Interviewer: What is the target, and where does the binder sit on it?

Designer: It is a Streptomyces pyridoxamine 5'-phosphate oxidase, possibly just one domain. The site is mostly beta strands, with hydrophobic patches among polar and charged residues. The structures here are computed, and every effect on binding is a model's judgment of the interface rather than a measurement.

Interviewer: The target sequence is MYANDGFRELDRQECLQLLAKVPVGRIVHTRQALPAVLPVNFALDGDGTVLLRTSAASELVRAIHGSVVAFEADQVDPDTQSGWSVVVTGAATVVTDAAEHERLVRTGPRSWAPAPHEVFVRIAPELVTGRELVGGRSLYGLTP

The starting binder, a 63-residue minibinder, is SKKKELQIWLLQSFVDVYHFLRFSPGNSKEILKEAKKMLKEILKALKKKAKEKGVPYEDIFKN

The two are predicted to dock like this:
């Protein structure tokens, strides 16, 4: 589907395929009624879940555990101003199942700063949206 | 839940502001001024939506 402002809305499968192409995105959550945005390494589980690996004691885990968050990733070619952006929105939870934790140790993301007692945080893909910029137009330039 | 719907709406709106800041060409002072206006409008709209849905405003920022 092609939009009048030079971008195309992506379906869920397209979004998930694009997310697999980049190793870094941004967590968006609220802090004191304002947006907090933090770059993170991530991996994608087979069901579209976004996975983070971090310290159990980290401020990020405390801030987002049990909360709804957004995860955003993009890739923009600066020469053509073409690219894409994908947002996964959903609840963030710490992985507590031992078998799932062991699986993620083998297949999940690497930590930016490994520490003892690491945990994995899952962001449920409750809403997956994306846009592809066509023709050098702004990917997201409008308020809702 | 209605609280969760509002939280999702808020986060999507915050992502829109982030994209505006990241991708807008032009004078950074003017871009920042507009982003601050966008945030004020988002929070004003959130208060209205919370009232309409019977959700306490402060609960939207909890857990």

How do they meet?

Designer: The binder's first helix lies across the strands, with further contacts from its other two helices and its tail. Each design makes substitutions in the parent sequence, the best binder so far, and is compared with it.

Interviewer: Take F61K. In the binder's third helix, F61 rests on target T30 and A33. Does the binder become less sticky?

Designer: Yes, far less sticky in the prediction. The model cannot place it reliably on the target. A flexible, charged lysine probably cannot replace the ring's nonpolar packing.

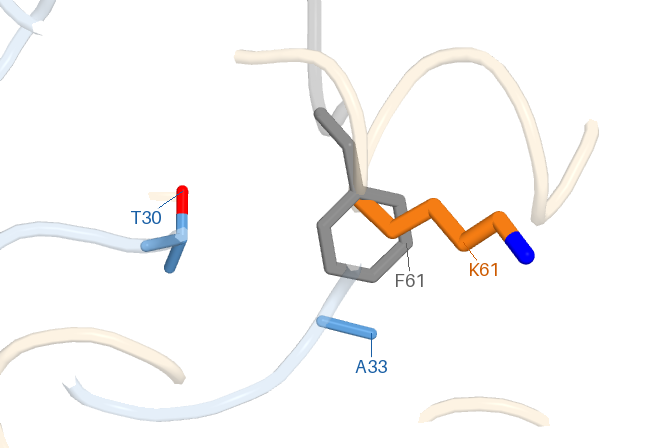
F61K near target T30 and A33, with the old side chain gray, the new one orange and target residues blue. Dashes in these pictures mark polar contacts in a single prediction; the discussion ignores those that don't recur across predictions.

Interviewer: In the first helix, Q12 only grazes target T89, L127 and T129. Would Q12R lose grip?

Designer: Yes, its predicted grip loosens. The arginine reaches target V87 and hydrogen-bonds to T129, but binder Q7 loses target V68. Fitting the longer side chain may disturb the helix's seating.

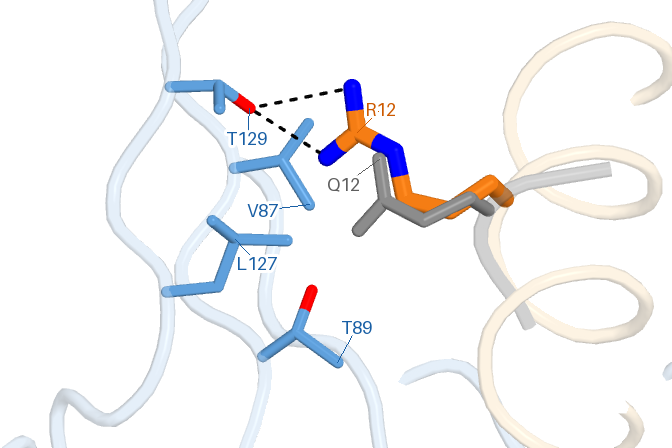
Q12R with target V87, T89, L127 and T129.

Interviewer: L39, in the second helix, lies against target P35. Is L39F harmful or helpful?

Designer: Very harmful, the model suggests, and no convincing complex emerges. The space beside that proline may be too small for an aromatic ring.

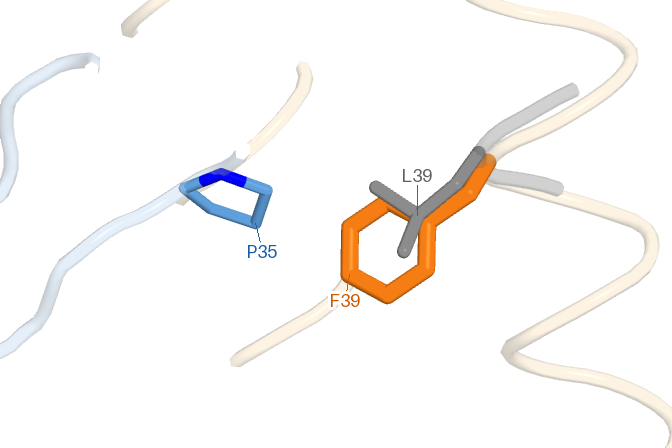
L39F beside target P35.

Interviewer: L11F, F14Y and F23L come together in the first helix. L11 touches target H29, V68 and V69, F14 covers target T30, L34 and P35, and F23 meets target V76. Tell me whether they affect binding.

Designer: They seem to: predicted binding weakens greatly, leaving no dependable arrangement. Extra bulk at 11, a hydroxyl at 14 or the missing ring at 23 could each be responsible.

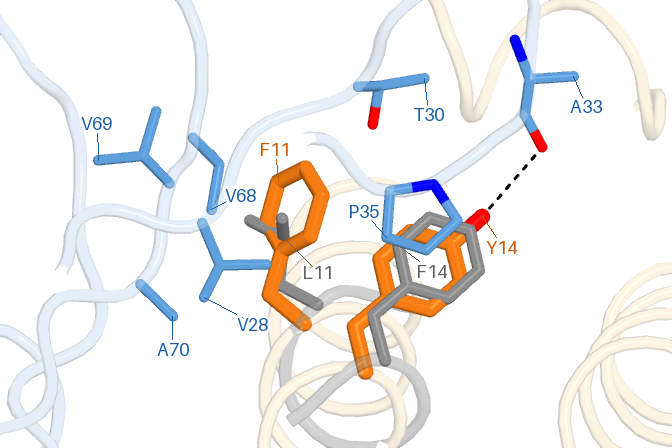
L11F and F14Y among target V28, T30, A33, P35, V68, V69 and A70.

Interviewer: V15, also in the first helix, sits on target V28 and V87. Is V15I less sticky?

Designer: Yes, much less by prediction, and its position becomes uncertain. Isoleucine adds just one carbon, which suggests valine already fills the available room.

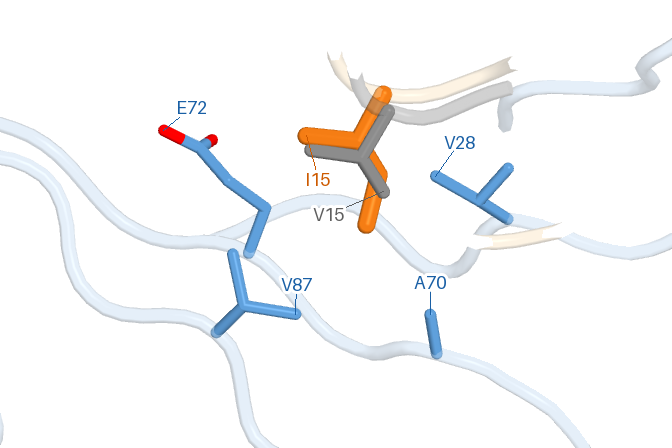
V15I with target V28, A70, E72 and V87.

Interviewer: Back to L39, against target P35. Would L39I lose grip?

Designer: No, its grip is predicted to tighten, and it becomes the parent sequence. Isoleucine keeps the P35 contact, and binder R22 now also packs against its salt-bridge partner, target D74. Branching nearer the backbone may fit this spot better without adding bulk.

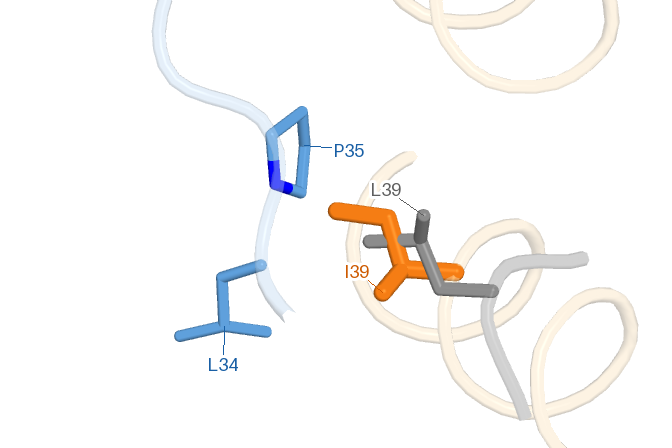
L39I beside target L34 and P35.

Interviewer: Consider F14V, R22H and F61V together. F14 covers target T30, L34 and P35, R22 pairs with target D74 near the like-charged R26, and F61 touches target A33. Harmful or helpful?

Designer: Severely harmful in the model, which finds no trustworthy binding mode. Two large rings and a positive charge go at once, so I cannot apportion the blame.

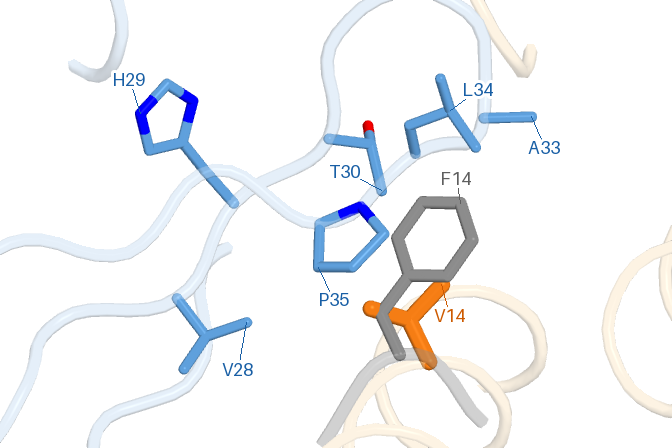
F14V with target V28, H29, T30, A33, L34 and P35.

Interviewer: F20, in the first helix, has no lasting contact with the target. Does F20H affect binding?

Designer: It seems to: computed binding weakens. The histidine makes no lasting contact either, so the interface offers no explanation.

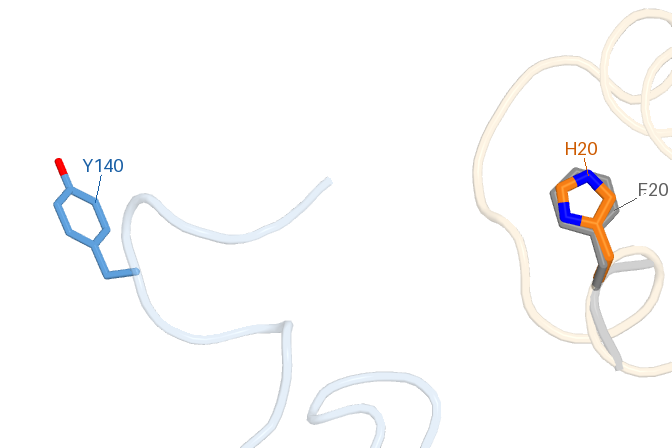
F20H near target Y140.

Interviewer: Now F20H comes with N27D and L43H. Like F20, the binder's loop residue N27 has no regular target partner, while L43 in the second helix brushes target A33. Less sticky?

Designer: No, it is predicted to be stickier, and all three enter the parent sequence. H43 packs against target A33 and hydrogen-bonds to its backbone, H20 skims target G141, and D27 stays clear. Binder L11 trades target V68 for V28 and A70, while binder L10 and R22 lose some packing.

Histidine can offer both a flat face and a hydrogen bond to a loop, so L43H is a plausible contributor. But F20H scores worse alone and neither of the others is isolated, so the credit belongs to the combination.

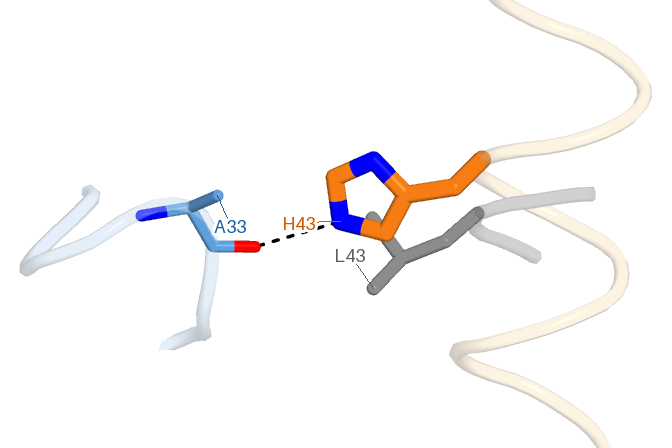
L43H beside target A33.

Interviewer: L10, in the first helix, now only brushes target T30. Would L10T lose grip?

Designer: Yes, the modelled grip loosens. Threonine makes no consistent contact, binder Q7 leaves target V68, and binder L11 slips from target V28 and A70 back to V68. Threonine suits helices less than leucine does, which may matter here.

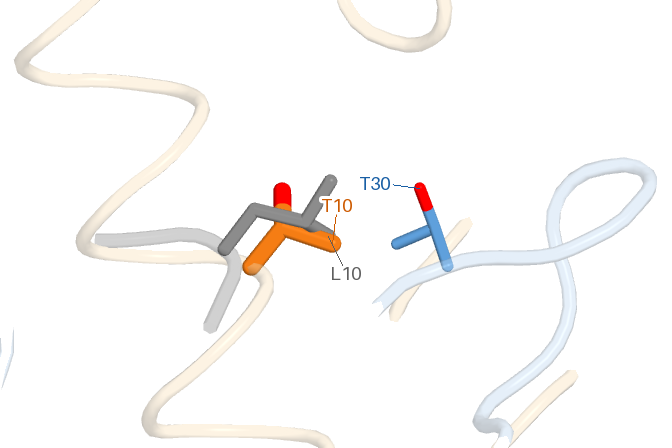
L10T near target T30.

Interviewer: M38, in the second helix, has no stable target contact. Is M38H harmful or helpful?

Designer: Harmful, according to the prediction. The histidine finds no partner, and binder L11 slips back in the same way. The effect may be indirect, through the binder's own packing.

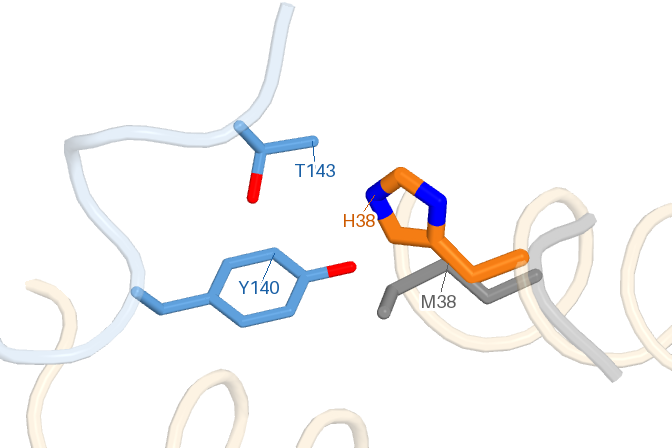
M38H with target Y140 and T143.

Interviewer: What about K4Q, L11N and N63M? In the first helix, K4 touches target V68 and forms a salt bridge with E126, and L11 contacts target V28, H29, V69 and A70. The tail's N63 lies on target G66 and S67. Is binding affected?

Designer: It seems so: predicted binding drops sharply, with no reliable placement. Losing a salt bridge and putting an amide into a hydrophobic patch both look costly, though the three substitutions cannot be separated.

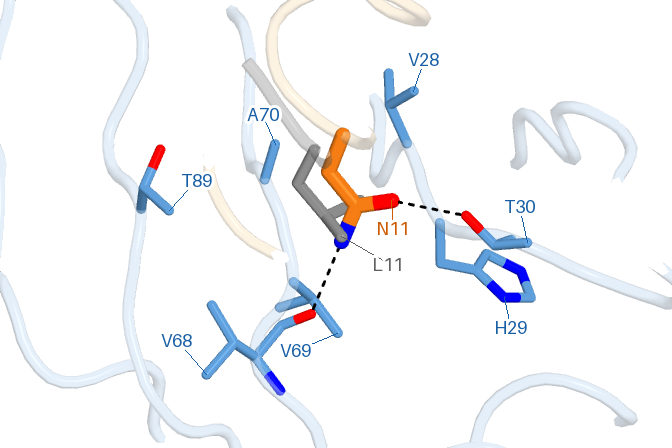
L11N among target V28, H29, T30, V68, V69, A70 and T89.

Interviewer: Take R22S, I39V and N63Q. R22 pairs with target D74, I39 rests on target P35, and N63 on target G66 and S67. Less sticky?

Designer: Yes, far less in the calculation. Q63 gains hydrogen bonds to target S67 and the H65 backbone, but S22 has no firm contact and V39 only grazes target L34 and P35. Binder L11 slips back, and binder H19 loses its packing on target E72. The new bonds apparently cannot offset these losses.

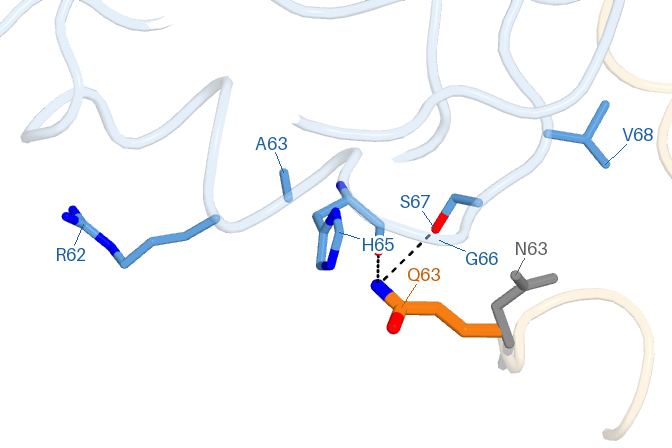
N63Q with target R62, A63, H65, G66, S67 and V68.

Interviewer: Then K4R, Q12R and I39L. K4 meets target V68 and E126, Q12 now hydrogen-bonds to target T89 and touches L127, and I39 sits on target P35. Would this design lose grip?

Designer: Yes, a great deal of predicted grip. R4 keeps the salt bridge but loses V68, R12 keeps L127 but loses the hydrogen bond, and L39 still meets P35. Arginine at 12 and leucine at 39 each rank lower in earlier single comparisons, so K4R need not be the cause.

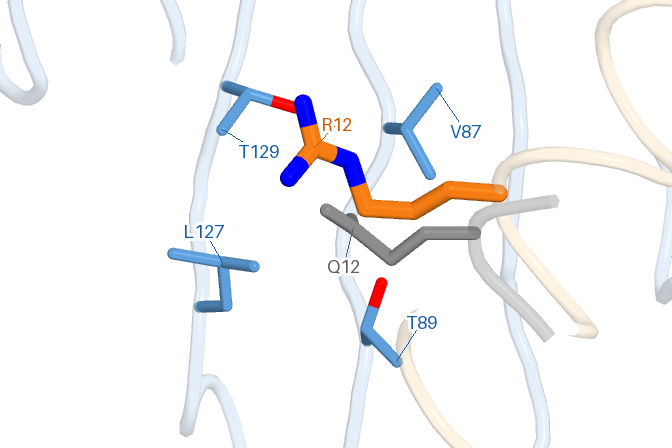
Q12R alongside target V87, T89, L127 and T129.

Interviewer: F14 covers target T30, L34 and P35. Is F14M alone harmful or helpful?

Designer: Very harmful, as modelled, with no credible docked structure. Methionine is also hydrophobic, so the ring's broad, rigid shape probably matters. That fits the poor predictions for the combinations containing valine or tyrosine here, although the tyrosine would need another explanation, perhaps its hydroxyl or its companion substitutions.

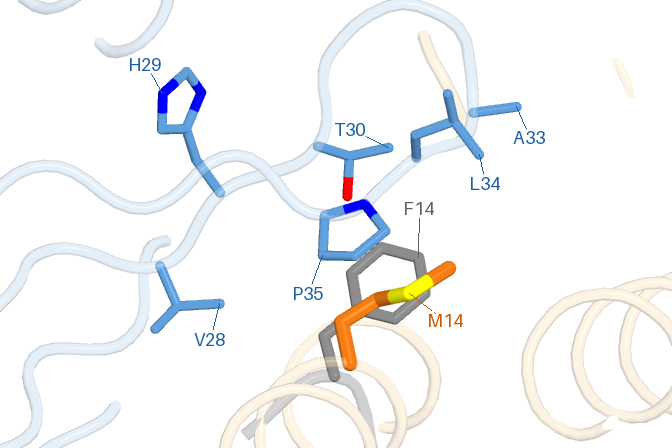
F14M with target V28, H29, T30, A33, L34 and P35.

Interviewer: F23 lies against target D74 and V76. Tell me whether F23Y affects binding.

Designer: It seems to: predicted binding weakens. Tyrosine keeps both contacts and adds a hydrogen bond to D74, but binder L11 slips back and binder H19 loses target Y140. The bond may not repay the cost of stripping water from both partners.

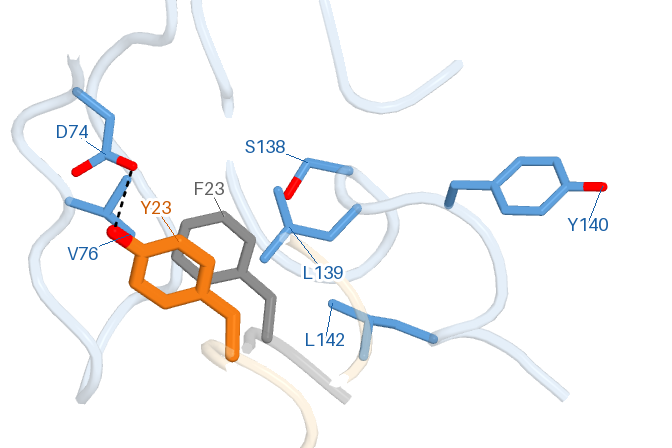
F23Y with target D74, V76, S138, L139, Y140 and L142.

Interviewer: N63 lies on target G66 and S67. Is N63F less sticky?

Designer: Yes, it is expected to be much less sticky. The ring settles on target T30, S67 and V68, while binder K4 loses V68 and binder L11 leaves target V28 and A70. Despite new contacts elsewhere, the ring may crowd the first helix.

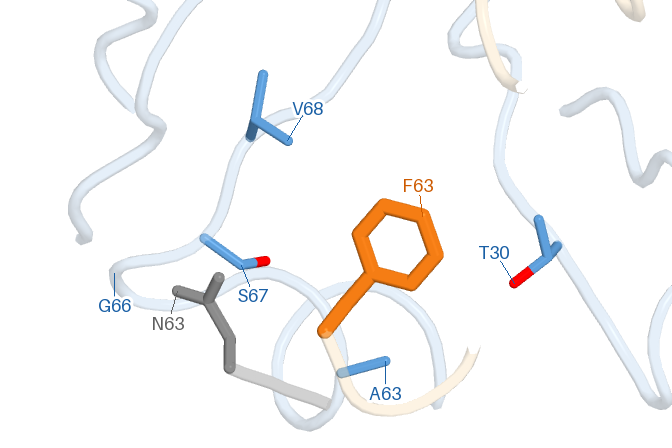
N63F with target T30, A63, G66, S67 and V68.

Interviewer: L11 contacts target V28, H29, V69 and A70. Would L11I lose grip?

Designer: No, the predicted grip tightens, and this becomes the parent sequence. Isoleucine keeps all those partners, and binder F14 adds target A33. Leucine leaves V28 and A70 in several lower-ranked designs, so the more rigid isoleucine may hold that seating better.

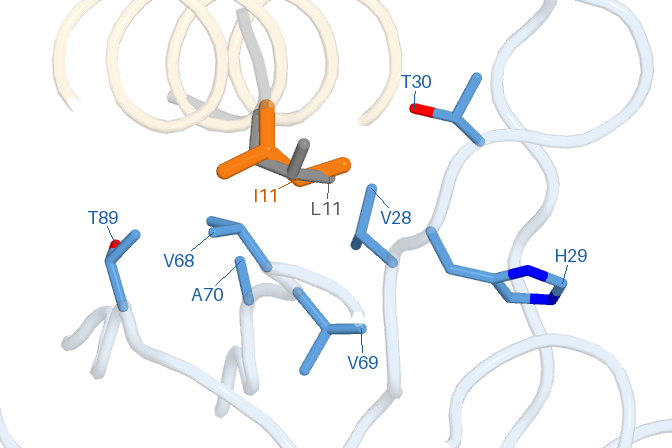
L11I among target V28, H29, T30, V68, V69, A70 and T89.

Interviewer: I8, in the first helix, touches target T89. Is I8V harmful or helpful?

Designer: Neither, going by the prediction, so the parent sequence keeps I8. Valine still reaches T89, suggesting the extra carbon contributes little.

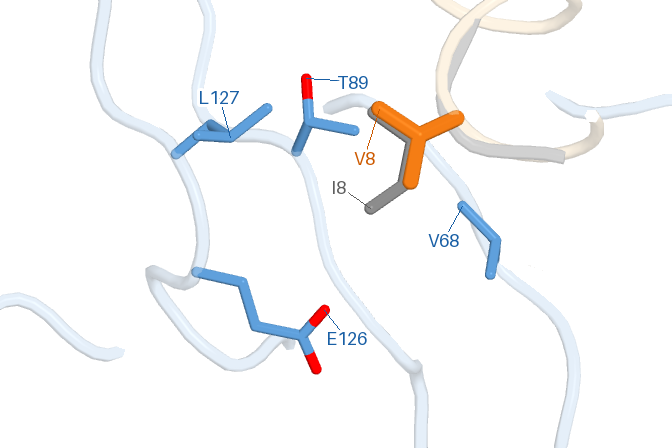
I8V with target V68, T89, E126 and L127.

Interviewer: Which design is best overall?

Designer: The one carrying L11I, F20H, N27D, L39I and L43H. It is predicted to bind far better than the start, with a confidently modelled interface. Its sequence is SKKKELQIWLIQSFVDVYHHLRFSPGDSKEILKEAKKMIKEIHKALKKKAKEKGVPYEDIFKN

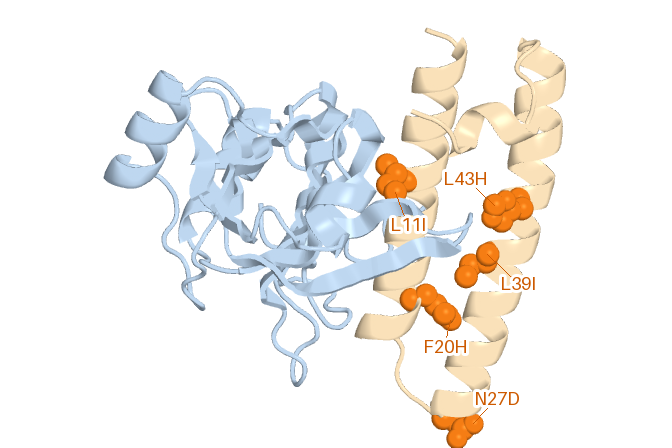
The whole final complex, with the target pale blue, the binder pale orange and side chains that differ from the start as orange spheres.

Interviewer: So what does this target want from a binder?

Designer: The predictions favor closely fitted hydrophobic side chains: isoleucine at 11 against target V28, V69 and A70, valine at 15 on target V28 and V87, and isoleucine at 39 on target P35. They favor phenylalanine at 14 and 61, around target T30 and A33, and at 23 by target V76. Position 8 accepts valine or isoleucine.

Around these, the best model pairs binder K4 with target E126 and binder R22 with target D74. Binder Y18, H19, H43 and N63 hydrogen-bond to target R26, E72, the A33 backbone and S67 respectively, though none of these polar contacts is shown on its own to be essential.

The predictions argue against added bulk at 15, 39 or 63, arginine at 12, methionine at 14 and lysine at 61. They also warn against assuming that an extra hydrogen bond helps, or that residues with little target contact, such as binder L10 and M38, are free to change.